# Designing a minibinder against a DUF3828 domain-containing protein

The site on this Mucilaginibacter DUF3828 domain-containing protein poses a mixed chemical problem. Hydrophobic side chains on its helices lie beside polar, partly acidic loops, so a binder must cover greasy surface while accommodating charges and hydrogen-bonding groups. Every structure and binding outcome here is computed, and nothing has been measured.

Target sequence: MKKLTLIILLVASTAVCRAQNTTAADQQAMAMLKNFYTAYMTEVAVGNSHNFVKKLTTIQKKYCTPALVEQIPALIERTDCDPFLKAQDSNVENIKSLSFKKDARAVNLFIVSYTDIYRHNKTTIKLTVVKQKDNFKIASVF

Starting binder, 77 residues: MSEEERRYAQKQKDRPKVKAELKRLLKEDPDGKKEILREIIKKIKANDLSQFYLFLLVQEFLNIEPDDVDEIYEEVQ

A model of the two together, with the target as the first chain:
């Protein structure tokens, strides 16, 4: 009787451990997104940085595919906003509420969220991430 | 609302007018990009416009190389 109870508990523990569905690639993609948003929002928030156009452009090129970089002008024209922030500015405090998750609706789809302290609302951005050689890169933003 | 939030809100109110004026000026003088850029930078240095908004304008329609924008930015006082 007691040996049978122990076997049931071991099986249940194993099933609980297998409930996590995020792959190592998904975790690496989200780590890349965290690095991008931290670097990008930090530079945006400085407000009077030397070489700010080159710094921001360099961050975009480091983390985005060339195809996405070429689309940025059209994305701004369509929305009148930065496509990665869905805003025309940012505050360093917005970084504190950054949240990243896998979206199960499609392969390589992720969600970034933050609270915009100027507008007092939650902002949500959908992105796709691809692997190019040894690097994860943002391929699209919605 | 903090004083910083009030100054931020005022800058936001002015942005649609600034963009519309810039597009109008470029339509009238397509070769005037760098002179227009210098005027925007004067507003940024006077704390009337944000540096990040200039970055958005450069990406959308000014089409001036990043190194040139940054060079001109350092020249204006």

Each candidate is made from the best design so far and compared with it. Residues belong to the binder unless marked as the target's.

## Q10R

Q10, in helix 1, has no steady contact with the target. Q10R seems inconsequential for predicted binding and is not kept. The arginine also finds no partner, which probably explains the indifference.

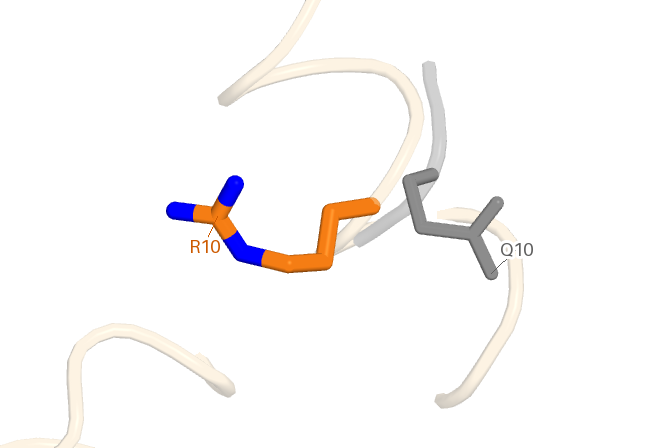
Q10R, with no target residue close enough to draw; in close-ups the old side chain is gray, the new one orange and target residues blue. Throughout, dashed lines are the polar contacts of just the one model drawn; a bond that most other predictions lack is treated as absent in the text.

## F55M

F55, in helix 3, rests against target Y40, F52, V53, L56 and Q60. Should F55M be adopted, the target is predicted to be held far more weakly, so it is dropped. Methionine retains only target V53 and L56. A flexible chain probably covers this largely hydrophobic patch less well than a flat ring.

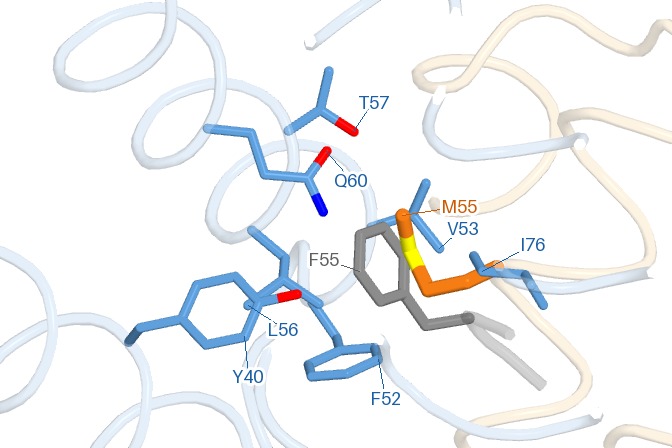
F55M beside target Y40, F52, V53, L56 and Q60.

## F52K, L56F and D70E

In helix 3, F52 lies among target V44, L56, D82, L85, Q88 and D89, while L56 touches target I76, D82 and Q88. D70, in helix 4, hydrogen-bonds to the backbone of target F52, V53 and K54. For these substitutions, the model expects binding to fall steeply, and they are discarded.

K52 forms a salt bridge with target D89 but abandons the hydrophobic contacts, while F56 keeps leucine's partners. The longer E70 trades the backbone bonds for a salt bridge with target K54. The new ion pairs apparently cannot repay these losses, though no single substitution can be blamed.

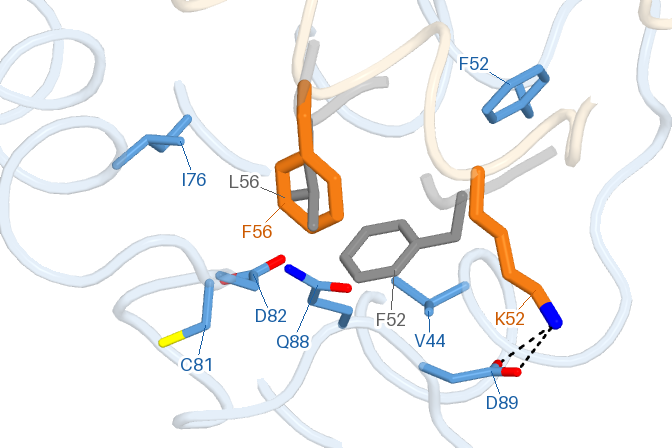
F52K and L56F near target V44, I76, D82, Q88 and D89.

## Y8F, F55L and Q59T

Y8, in helix 1, leans on target Y118, and F55 covers the hydrophobic patch. Q59, in helix 3, hydrogen-bonds to target Q60 and touches target I76. Together the substitutions seem strongly unfavorable to predicted binding and are set aside.

F8 keeps target Y118, but L55 loses target Y40, V53 and Q60, and T59 loses the hydrogen bond. Removing the ring at 55 is a plausible cause, given F55M, but the other changes may contribute.

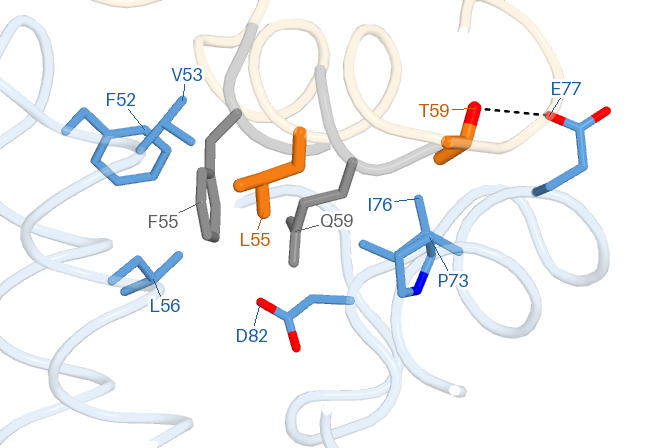
F55L and Q59T near target F52, V53, L56, I76 and E77.

## E5Q, R15E and E60P

In helix 1, E5 grazes target H120, while R15 bonds to the backbone of target Q88 and pairs with target D89. E60, in helix 3, touches target I76 and E77, near the like-charged target D80. With these substitutions, the target is expected to be held about equally tightly, and they are not retained.

Q5 has no steady partner, E15 only brushes target Q88, and P60 touches target E77. Relieved repulsion at 60 and a new salt bridge from K23 to target D80 may offset the lost arginine bonds.

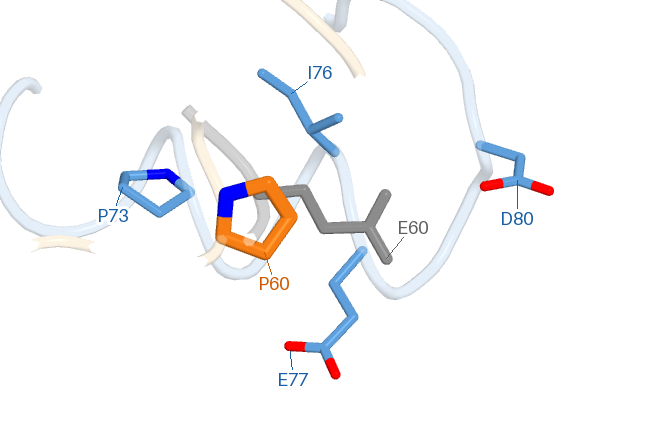
E60P near target I76, E77 and D80.

## R15Q, K19E and E74P

R15 and K19, in helix 1, form salt bridges with target D89 and D80 respectively, and E74, in helix 4, hydrogen-bonds to target H50. Here the model expects binding to fall sharply, and the candidate is dropped.

No reliable bound arrangement emerges, so new contacts cannot be read. E19 might repel target D80, and proline might disturb helix 4, but both explanations are conjecture.

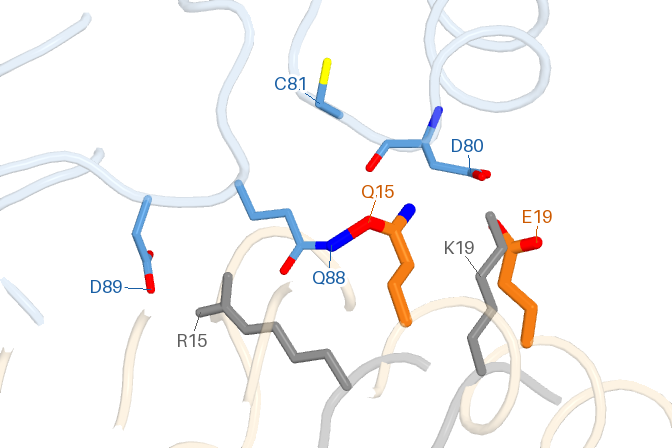
R15Q and K19E near target D80, Q88 and D89.

## Q12E, R15Y and V69A

Q12, in helix 1, grazes target Q88, R15 engages target Q88 and D89, and V69, in helix 4, touches target V53. This combination seems favorable to predicted binding and becomes the best design so far.

E12 forms a salt bridge with target R119, Y15 lies against target D80 and Q88, and A69 still reaches target V53. The added ion pair and the ring's broad surface could both help, but their effects are not separated.

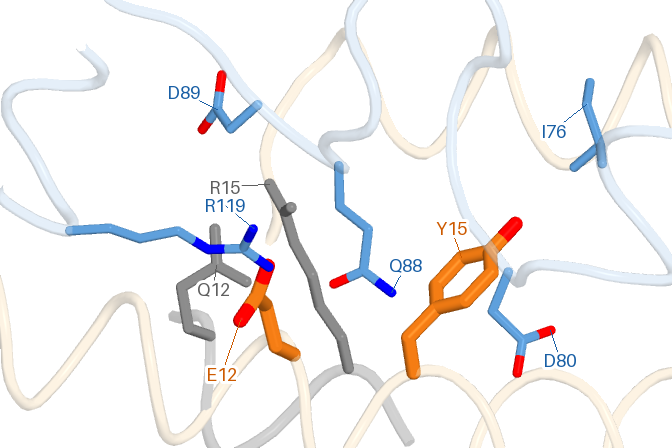
Q12E and R15Y with target D80, Q88, D89 and R119.

## Y53Q

Y53, in helix 3, rests on target Q88. Should Y53Q be adopted, the model expects the target to be held more tightly, and it is carried forward. Q53 hydrogen-bonds to target Q88, suggesting that this amide is better served by a matching amide than by a ring. Nearby, binder F52 gains contact with target Y40 as F55 loses it.

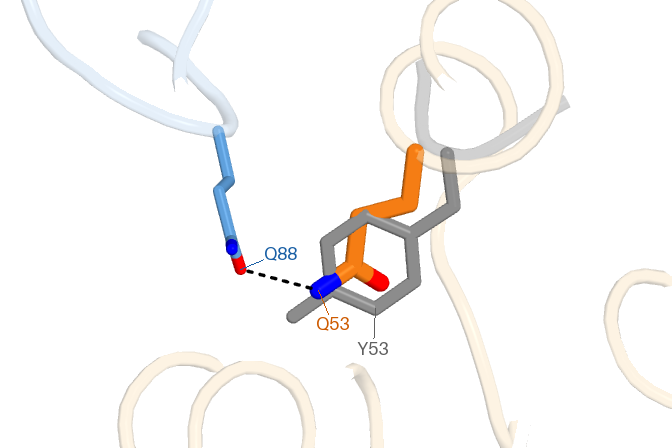
Y53Q beside target Q88.

## F52L

Binder F52 now touches target Y40, V44, L56, D82, L85, Q88 and D89. For F52L, the model expects binding to hold, and phenylalanine stays. Leucine loses target Y40, L56 and L85 but keeps the rest, so a smaller hydrophobic side chain apparently suffices.

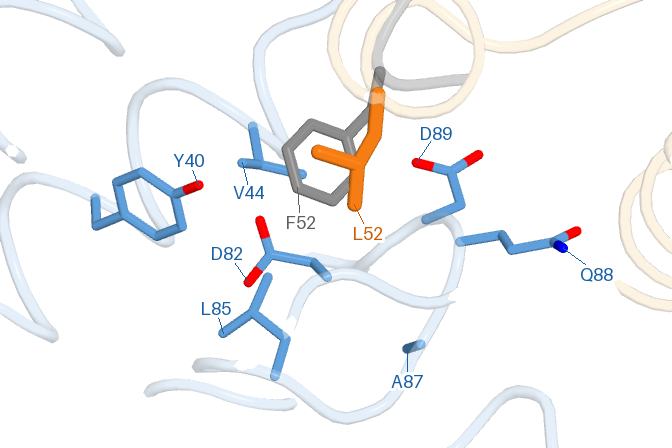
F52L among target Y40, V44, D82, L85, Q88 and D89.

## A69L

A69 touches target V53. A69L seems to make little difference to predicted binding and is not kept. Leucine meets target F52 instead, probably exchanging one hydrophobic contact for another of similar worth.

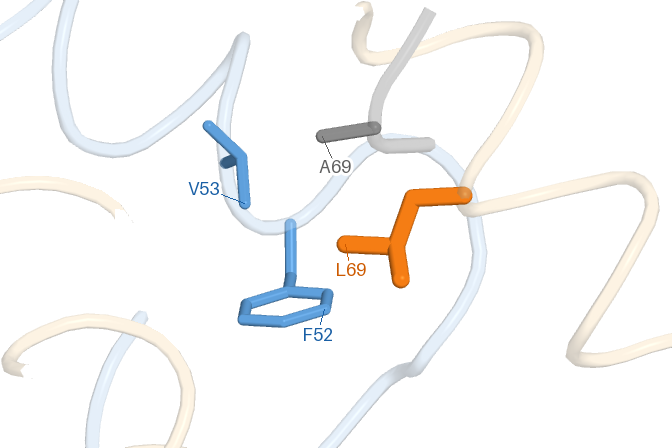
A69L beside target F52 and V53.

## E12Q, Y15K and E60R

E12 pairs with target R119, Y15 covers target D80 and Q88, and E60 sits near the acidic target E77 and D80. After these substitutions, the predicted hold on the target is about the same, and they are not adopted.

Q12 loses its salt bridge, while K15 gains one with target D89 and R60 pairs with target E77 and D80. Better charge matching may simply balance what is surrendered at 12 and 15.

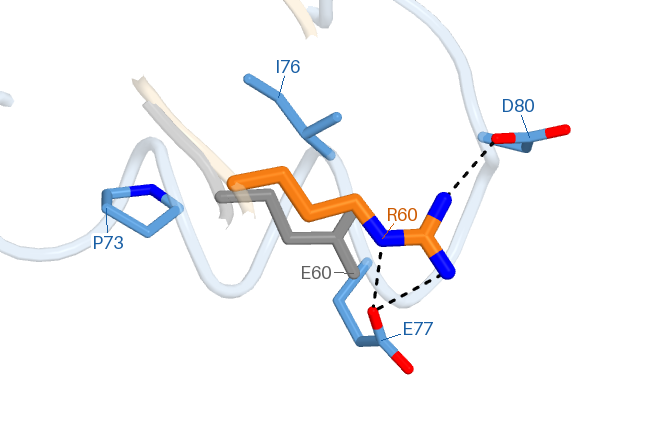
E60R near target I76, E77 and D80.

## P66V

P66, in helix 4, contacts target V53, K54 and T57. For P66V, the model expects binding to stay level, and proline remains. Valine preserves the contacts with target V53 and K54, suggesting that either compact nonpolar side chain will serve.

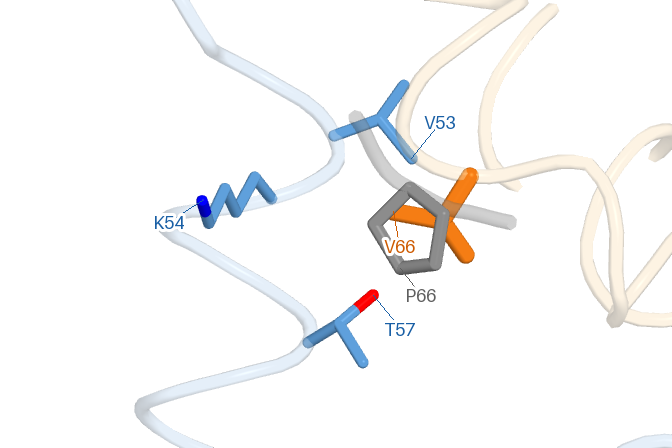
P66V beside target V53, K54 and T57.

## F52W

Binder F52 sits between the target's hydrophobic helical residues and its D82–D89 loop. F52W seems unfavorable to predicted binding and is rejected. Tryptophan touches the same residues, so its contacts do not explain the decline. Since leucine is tolerated, excess bulk is one possibility.

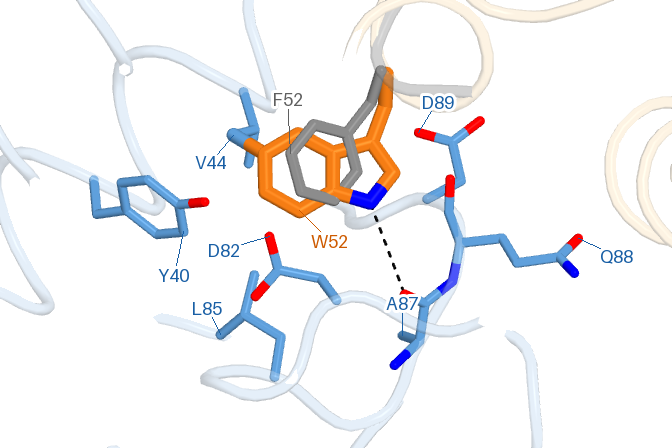
F52W among target Y40, V44, D82, L85, Q88 and D89.

## D14A, E28A and N47L

D14 and E28, in helix 1, and N47, in helix 2, all lack steady target contacts. With these substitutions, the target is predicted to be held more tightly, and all are carried forward.

The new residues make no steady contacts either, so the gain has no direct explanation. Alanine and leucine favor helices and may stabilize the binder, and shedding negative charge may suit the acidic loops.

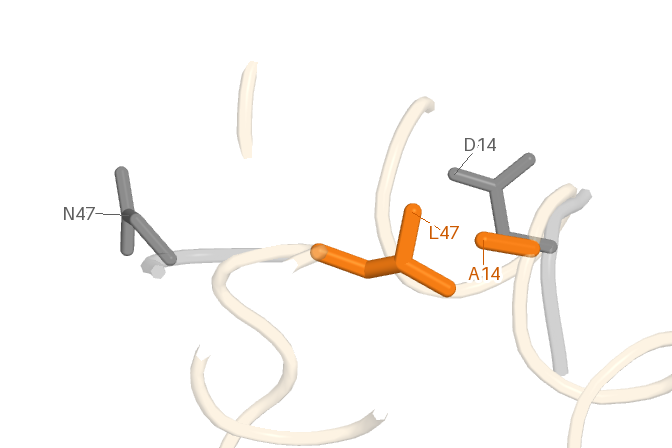
D14A and N47L, with no target residue close enough to draw.

## K11E, Y15K and S50F

K11, in helix 1, has no steady partner, Y15 lies on target D80 and Q88, and S50, in a loop, brushes target Q88 and D89. For this set, the model expects binding to drop steeply, and it is discarded.

The complex cannot be modelled with confidence. Y15K was tolerated in another combination, so suspicion leans toward the added acid at 11 or a ring crowding the polar surface near 50.

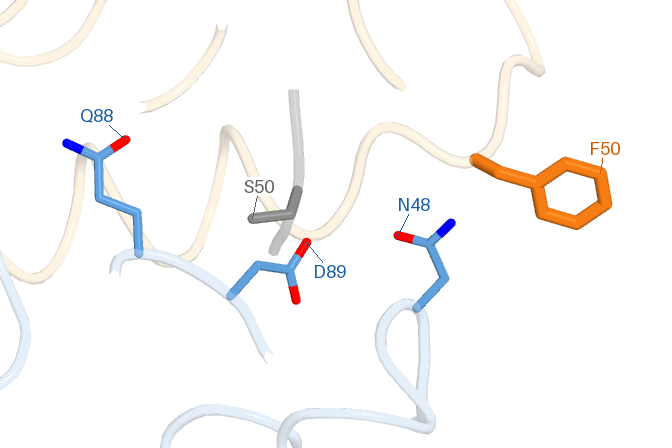
S50F laid onto the earlier design's pose, near target N48, Q88 and D89.

## Q53D, F55W and E60D

Q53 hydrogen-bonds to target Q88, F55 contacts target V53, L56 and Q60, and E60 touches target I76 and E77. These substitutions seem unfavorable to predicted binding and are not kept.

D53 loses the hydrogen bond, W55 gains one to target Y40, and D60 remains near like charges. The lost bond at 53 or the larger ring at 55 could be responsible.

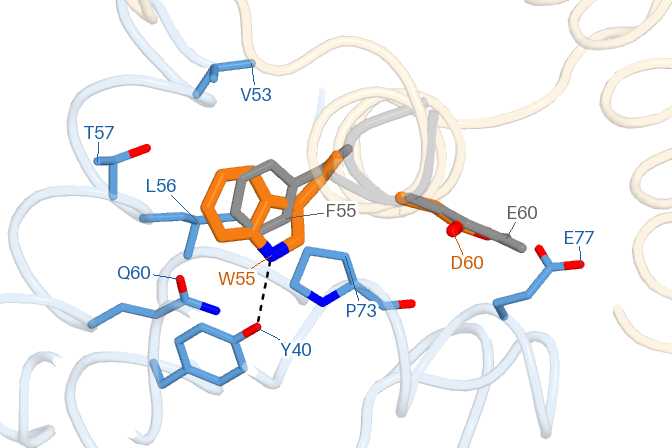
F55W and E60D near target Y40, V53, L56, Q60 and E77.

## K19T

K19 forms a salt bridge with target D80. Should K19T be adopted, the target is expected to be held about equally tightly, so lysine stays. Threonine makes no steady contact, implying that this ion pair contributes little.

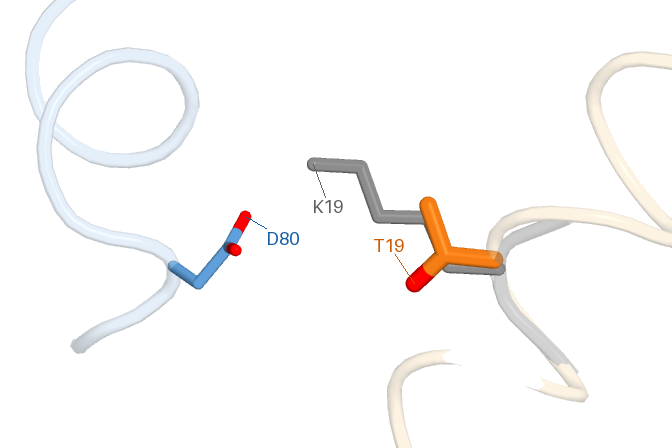
K19T near target D80.

## What the target asks of a binder

The best design overall carries Q12E, D14A, R15Y, E28A, N47L, Y53Q and V69A. It is predicted to bind far better than the starting design, with a confidently modelled interface.

Final sequence: MSEEERRYAQKEKAYPKVKAELKRLLKADPDGKKEILREIIKKIKALDLSQFQLFLLVQEFLNIEPDDADEIYEEVQ

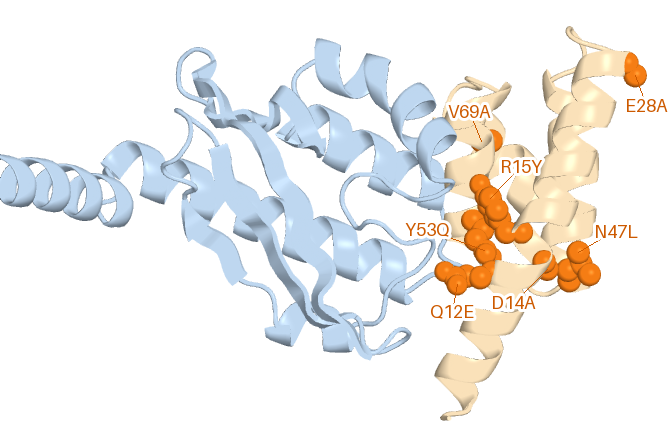
The final complex, with the target pale blue, the binder pale orange and side chains that differ from the start as orange spheres.

The predictions favor a hydrophobic center on helix 3: phenylalanine at 55 against target V53 and L56, and phenylalanine or leucine at 52 against target V44. Beside it, they favor glutamine at 53, bonding to target Q88. Q59 bonds to target Q60 and D70 to the target backbone, though neither is varied alone. E12 and Y15 arrive together with A69, and helix-friendly residues away from the interface may also help.

Small or medium nonpolar residues serve at 66 and 69, while extra salt bridges bring no dependable predicted gain. The predictions argue against methionine at 55 and tryptophan at 52 and, less directly, against other replacements at 55, lysine at 52, or trading hydrogen bonds to the target backbone for an ion pair.